Binder variants against an MD-2-related lipid-recognition protein

The target was the MD-2-related lipid-recognition domain-containing protein from the melanogaster group.

Target sequence: MRKVFYALIILELLSLNVSHVTFTNLKCGTYNRKVAEFQKCYIKAVNRTHKYVDVYMKVNQIPLDNITLNLKVMRYDQGYKPFFIDITFDGCQFLKSQKNPIIKFFYEVYKDNSNINHTCPINHDIIVDHVWTGNIEAGISKYVPVINGDYSIETIFYSNKRRFGFVNAYVRLSGRPKDI

Starting minibinder sequence: MTRITEYPDIDDDGDDNVFTLEVTEIRDSDDPDDREYELKIRFSADDATTATRVYGEEQLRVFEEFLRRLADN

In silico complex, binder last:
């Protein structure tokens, strides 16, 4: 009984030291079907703690060689409100260098589960296949001293300065109170 | 009231890069949670632009720690 009690306390302490992340929603859409449209955009729950995201963007106008992205992080507090990341960048320049640590932090979440680990031009459909909650948890535990809560990561895609699509991923951070 | 902080970032290739964080006070207050700042971030190796608002000293400190952790790795 005493050993079980200590094991339960240790397990609870370990849970308090690890950020838990789950997907709560995923939204994709197009502003210009002549450029691209989404064929997959969903969360799949394998069980209560293991979820993944699939995104399939059909690219109707190839090559994509002039891509700008706007990347925002929002936090829910009586509605989703800006939460310190709002970055606009040249996607092709980033894919060439992969040096900007802020952009790289987000890219590393899906890079190995995608077919966009190469320089522009992009001459194919864009696929993000089975991005797991664990991919996000590793990066957050290392780099992000954030408060528990509901967040969105909102991306708008532009080609030649005209928006053509968006991907908005919604996550919940829980488990460990921030310690900063 | 604008302050600038630089976070050195030496990449795996040995290139010297820097994040520049420019913090502009938009609204001061005796209550730290009621202060407002505008943040501008520039990375020396690209043309990425960022401008955002943070509300309260806690959000500012969280963001500065995020940049510090990124620059350390």
């Amino acid at each position: 009984m005493r050993k079980v009690f200590y094991a339960l306390i240790i397990l609870e302490l370990l849970s308090l030291n690890v950020s838990h992340v789950t997907f709560t929603n995923l939204k994709c859409g197009t502003y210009n079907r002549k450029v691209a449209e989404f064929q997959k955009c969903y969360i799949k729950a394998v069980n209560r703690t293991h979820k993944y995201v699939d995104v399939y963007m059909k690219v109707n106008q190839i090559p994509l060689d002039n891509i700008t992205l706007n990347l925002k992080v929002m936090r829910y507090d009586q509605g989703y409100k800006p939460f310190f990341i709002d970055i606009t960048f040249d996607g092709c320049q980033f894919l060439k260098s992969q040096k900007n640590p802020i952009i790289k932090f987000f890219y590393e979440v899906y890079k190995d589960n995608s077919n966009i680990n190469h320089t522009c031009p992009i001459n194919h459909d864009i696929i993000v296949d089975h991005v797991w909650t664990g991919n996000i948890e590793a990066g957050i535990s290392k780099y992000v001293p954030v408060i528990n809560g509901d967040y969105s990561i909102e991306t708008i895609f532009y080609s030649n300065k005209r928006r053509f699509g968006f991907v908005n991923a919604y996550v919940r951070l829980s488990g460990r109170p921030k310690d900063i | 009231m604008t302050r600038i902080t630089e976070y050195p970032d030496i990449d795996d290739d040995g290139d010297d890069n820097v994040f520049t964080l420019e913090v502009t006070e938009i609204r001061d207050s005796d209550d730290p949670d009621d202060r407002e700042y505008e943040l501008k971030i520039r990375f020396s190796a690209d043309d990425a632009t960022t401008a955002t608002r943070v509300y309260g000293e806690e959000q500012l400190r969280v963001f500065e720690e995020f940049l510090r952790r990124l620059a350390d790795n």

Every structure and effect described here came from a computed prediction of the interface, and none was measured.

1. With D15Q and F66Y applied to the starting design, the first incumbent, predicted binding was reduced. Binder D15, on strand 2, had formed a salt bridge with target K99, while F66, on the helix, had rested against target F84, Y143, V144 and P145. The variant could not be placed reliably on the target. Removing a charge or pushing a hydroxyl into a nonpolar patch could each have been costly, and the trial did not separate them. Neither was kept.

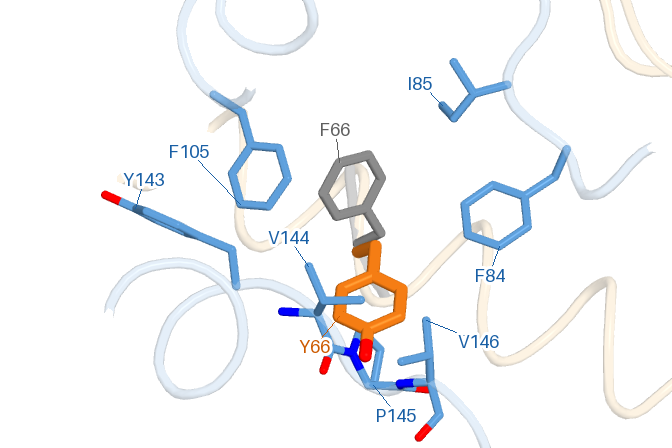
F66Y, with the variant laid onto the earlier design's pose, showing the old side chain in gray, the new one in orange and target residues, including F84, Y143, V144 and P145, in blue. The close-ups each come from a single predicted structure, whose polar contacts are dashed; some don't hold up in repeat predictions, and the text doesn't count them.

2. F66M probably left the binder holding the target less tightly, according to the prediction. Again no dependable bound arrangement emerged. Methionine is hydrophobic but flexible, and lacks the flat ring that had met target F84 and Y143. Together with the previous trial, this suggested a preference for a plain aromatic ring, and F66 stayed.

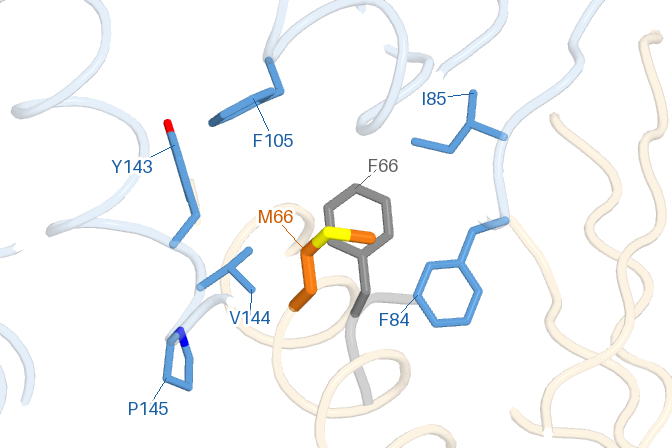
F66M among target F84, F105, Y143, V144 and P145.

3. With I41L, the binder was expected to bind much as before. Both side chains reached from strand 3 to target I102, which apparently accepted either branching pattern. Elsewhere, binder V62 gained a contact with target I147, and binder R61 lost its hydrogen bond to the backbone of target I180. The incumbent was unchanged.

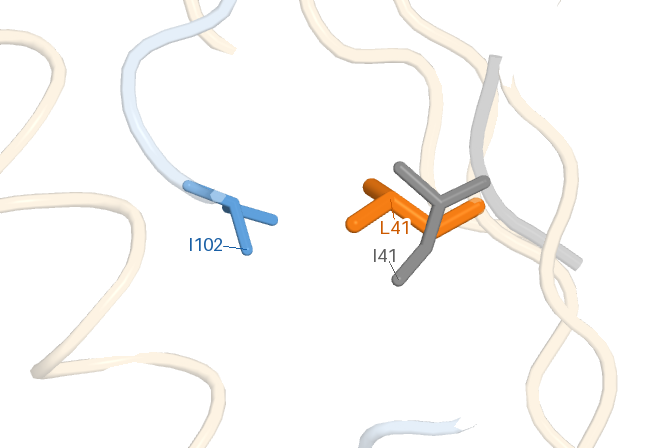
I41L beside target I102.

4. Compared with the incumbent, the binder carrying T50N showed a gain in predicted affinity. On strand 4, threonine had touched target I87 and hydrogen-bonded to the backbone of target D86. Asparagine kept only the I87 contact in this model, and the bond from binder R61 to target I180 also disappeared. These contacts did not explain the gain. T50N was carried forward.

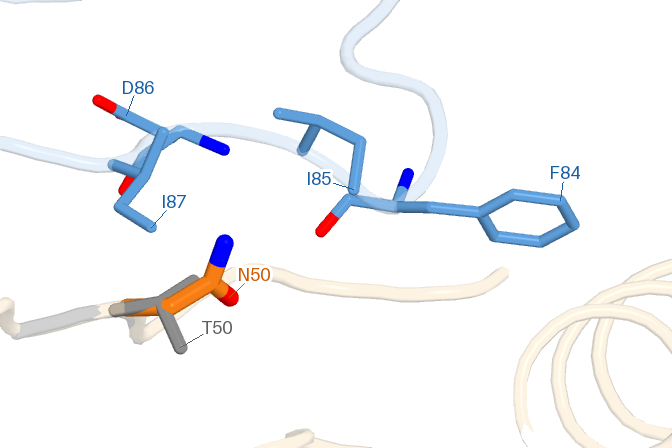
T50N alongside target F84, I85, D86 and I87.

5. F19L appeared beneficial to modelled binding. On strand 2, phenylalanine had lain against target P101 and I102, whereas leucine reached only P101. Binder I10 also came into contact with P101, while a salt bridge between binder D12 and target K104 was lost. The smaller side chain may have let the neighbouring strands settle more comfortably around the proline. F19L joined the incumbent.

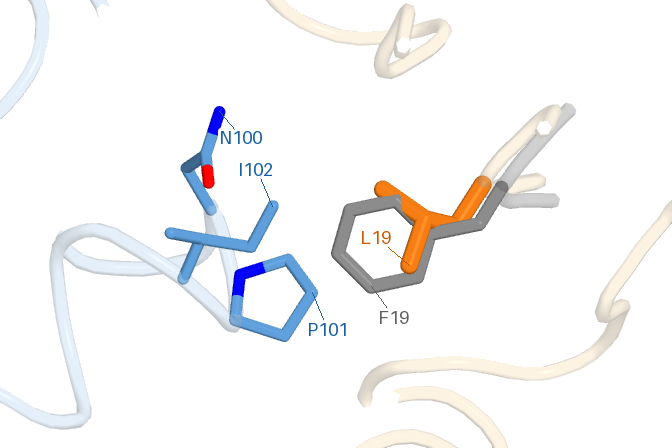
F19L near target N100, P101 and I102.

6. D9V counted as a winner for predicted binding. The aspartate on strand 1 had no consistent partner on the target, but valine leaned against target P101. The salt bridge from binder D12 to target K104 returned, while binder I10 and L19 lost touch with P101. A small nonpolar group plausibly suited the proline ring better than a carboxylate did, and valine also favors strands. D9V was retained.

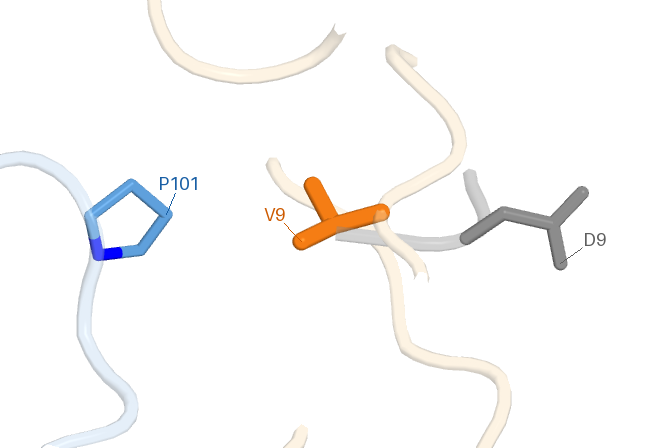
D9V next to target P101.

7. With V62Y and R69M applied to the helix, computed binding was roughly maintained. Valine had touched target P145; tyrosine covered P145, V146 and I147 and hydrogen-bonded to the backbone of the first two. Methionine kept the contact with target Y143 and removed a positive charge near target R176, but both it and binder E65 lost contact with P145. Gains and losses may have cancelled, and neither mutation was adopted.

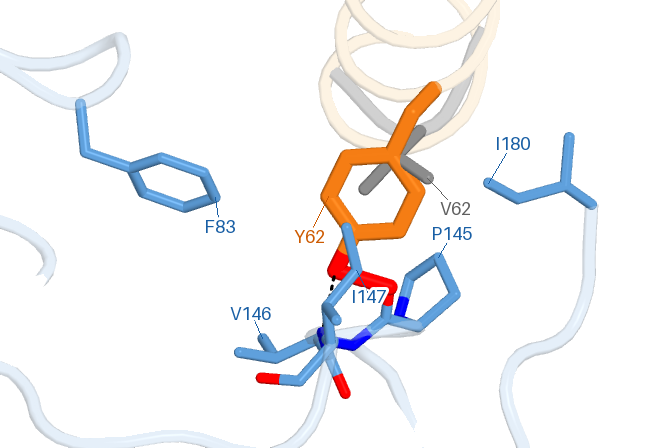
V62Y near target F83, P145, V146 and I147.

8. N50Y was predicted to leave the binder attached less tightly. In the incumbent's model, asparagine now hydrogen-bonded to the backbone of target F84 and D86 as well as touching I87. Tyrosine preserved only the I87 contact, and binder V9 and I41 lost hold of target P101 and I102, respectively. A compact amide seemed better matched to this exposed backbone than a bulky ring or, earlier, the shorter threonine. N50 remained.

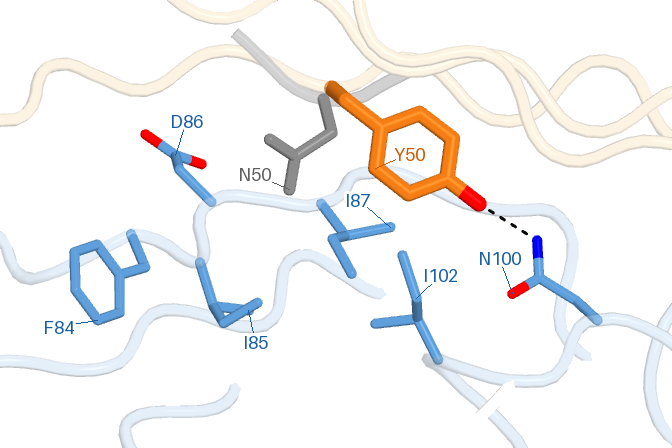
N50Y with target F84, D86, I87 and I102.

9. With T52I and R61G, the binder was expected to bind less avidly. On strand 4, threonine had touched target F84, and isoleucine extended this to I85 and D86; binder V62 also gained a contact with F84. Binder position 61 had no lasting target contact before or after. The added packing thus did not explain the loss. Glycine might have destabilized the helix, or isoleucine might have crowded the strand edge, but neither was tested alone. Both were discarded.

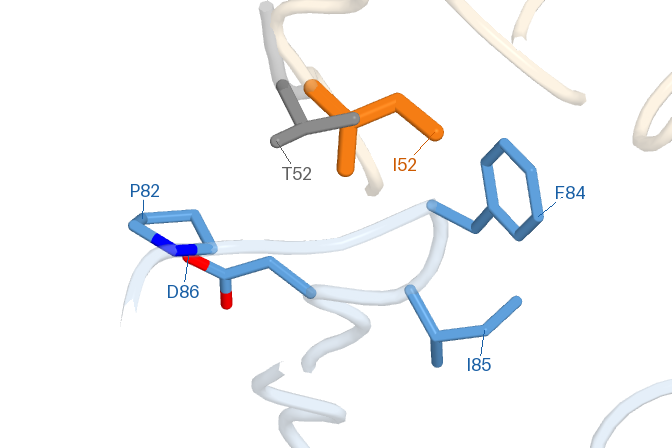
T52I beside target P82, F84, I85 and D86.

10. Relative to the incumbent, the binder carrying T52Y showed a large loss of predicted affinity. Where threonine had met only target F84, tyrosine lay against P82, F83 and F84 and hydrogen-bonded to their backbone. The contacts alone gave no reason for the drop. One reading, consistent with the isoleucine variant, was that larger side chains fitted here only at the cost of strain. T52 was left in place.

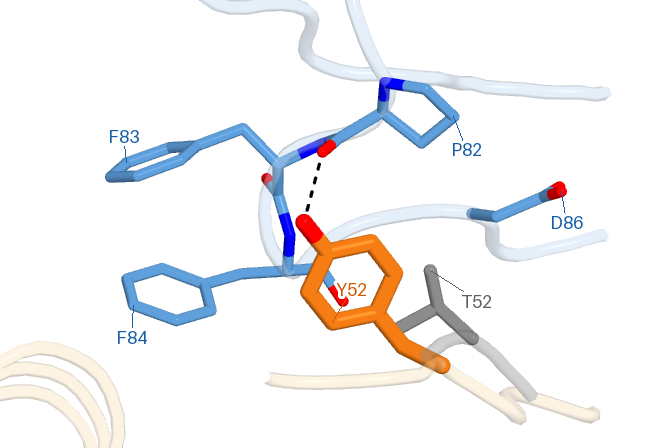
T52Y beside target P82, F83, F84 and D86.

11. L39V and F63A together appeared highly beneficial to modelled binding. Binder L39, on strand 3, and F63, on the helix, had both pressed against target F84. Valine withdrew from it, while alanine still touched it. Binder A51 gained a backbone-to-backbone hydrogen bond with target D86, binder N50 packed against that same residue, and binder L19 replaced V9 at target P101. Trimming the pair probably made room for F84 and let the strands of the two proteins pair more fully, although neither mutation could be credited alone. Both entered the incumbent.

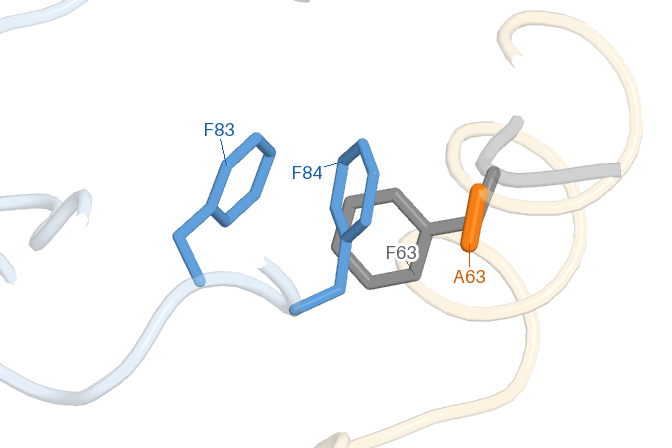
F63A next to target F83 and F84.

12. R61L with R69I counted as about neutral for predicted binding. On the helix, R61 had only grazed target I180, and leucine found no regular partner. R69 had lain against target Y143 and P145, whereas isoleucine retained just Y143. Neither positive charge seemed essential, and the incumbent stood.

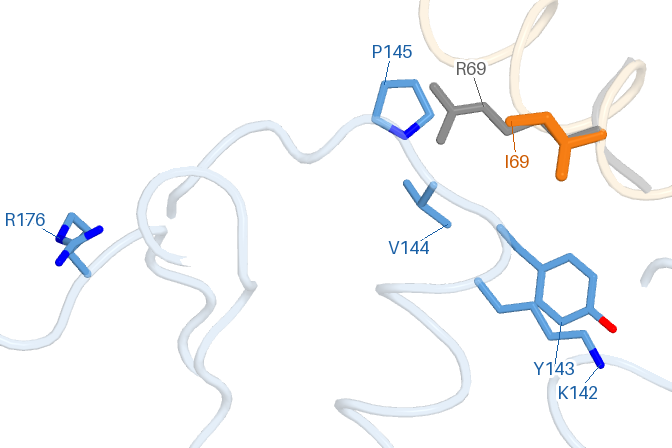
R69I near target Y143, P145 and R176.

13. With Y55F and R69V applied, computed binding was essentially maintained. Either ring at binder position 55, on strand 4, rested on target P82, suggesting that the hydroxyl added little. Valine at position 69 kept target Y143 and gave up P145, as methionine and isoleucine had done. Neither mutation was carried forward.

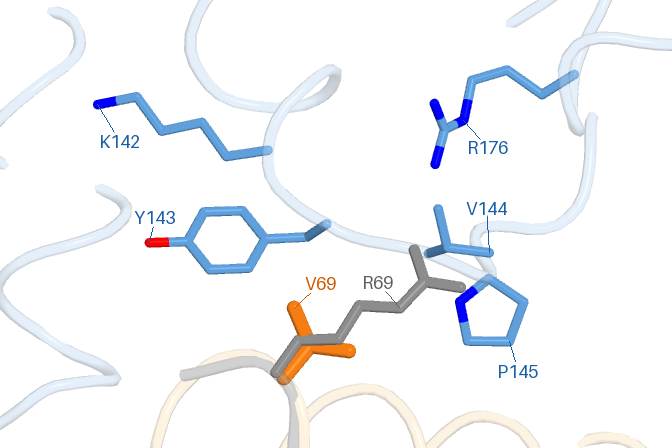
R69V near target K142, Y143, V144 and P145.

14. E65A left the binder holding the target about as tightly in the prediction. Glutamate and alanine at this helix position both touched target P145, so the contact probably depended on atoms close to the backbone and had little need of the carboxylate. The incumbent kept E65.

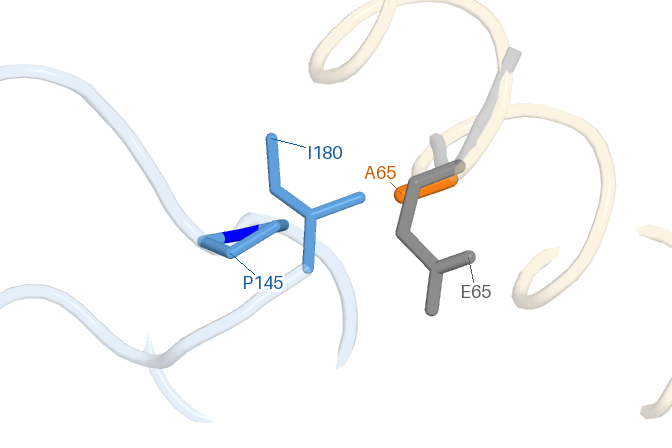
E65A with target P145 and I180.

15. With D15T, the binder was expected to bind much as before. Threonine on strand 2 gave up the salt bridge to target K99 and made no persistent contact in its place. Binder D11 and D13 also paired with that lysine, which likely made D15 dispensable. This hinted that F66Y had been the costlier mutation in trial 1, though both the background and the substitution at position 15 differed. D15T was not retained.

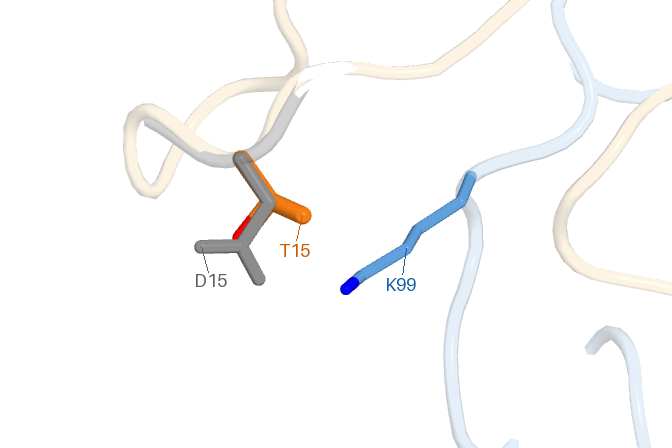
D15T near target K99.

The best design overall was the variant from trial 11, which carried D9V, F19L, L39V, T50N and F63A. It ranked far above the start in predicted binding, and its interface was modelled with confidence.

Final sequence: MTRITEYPVIDDDGDDNVLTLEVTEIRDSDDPDDREYEVKIRFSADDATNATRVYGEEQLRVAEEFLRRLADN

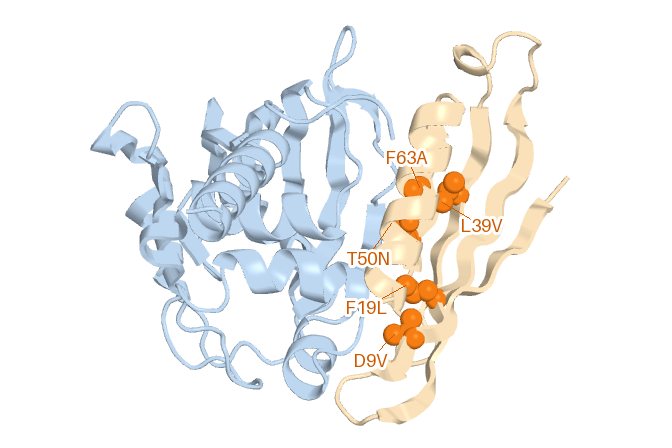
The whole final complex, with the target in pale blue, the binder in pale orange and the side chains that differ from the start as orange spheres.

The predictions favored a binder that paired one strand with the target while leaving room for target F84. Binder T49 and A51 made backbone hydrogen bonds to target T88 and D86, supported by a compact amide at position 50 and a small threonine at 52. The largest gain came with valine at binder position 39 and alanine at 63 together. On the helix, phenylalanine was the preferred residue at 66, where it met target F84, F105, Y143 and V144.

Around target P101 and I102, the predictions favored modest aliphatic side chains on the binder: valine at 9, although its direct contact did not persist, leucine at 19, and isoleucine or leucine at 41. Binder F43, L67 and L70 also covered this patch but were never varied. The acidic binder residues D11, D12 and D13 faced target K99 and K104, while binder positions 15, 55, 61, 65 and 69 each tolerated some change without benefit.

The choices to avoid were tyrosine at binder position 50 or 52, methionine at 66, and the combinations D15Q with F66Y and T52I with R61G. Near target F84, added bulk could bring more contacts yet weaker predicted binding, and the predictions favored small side chains that let the two backbones meet.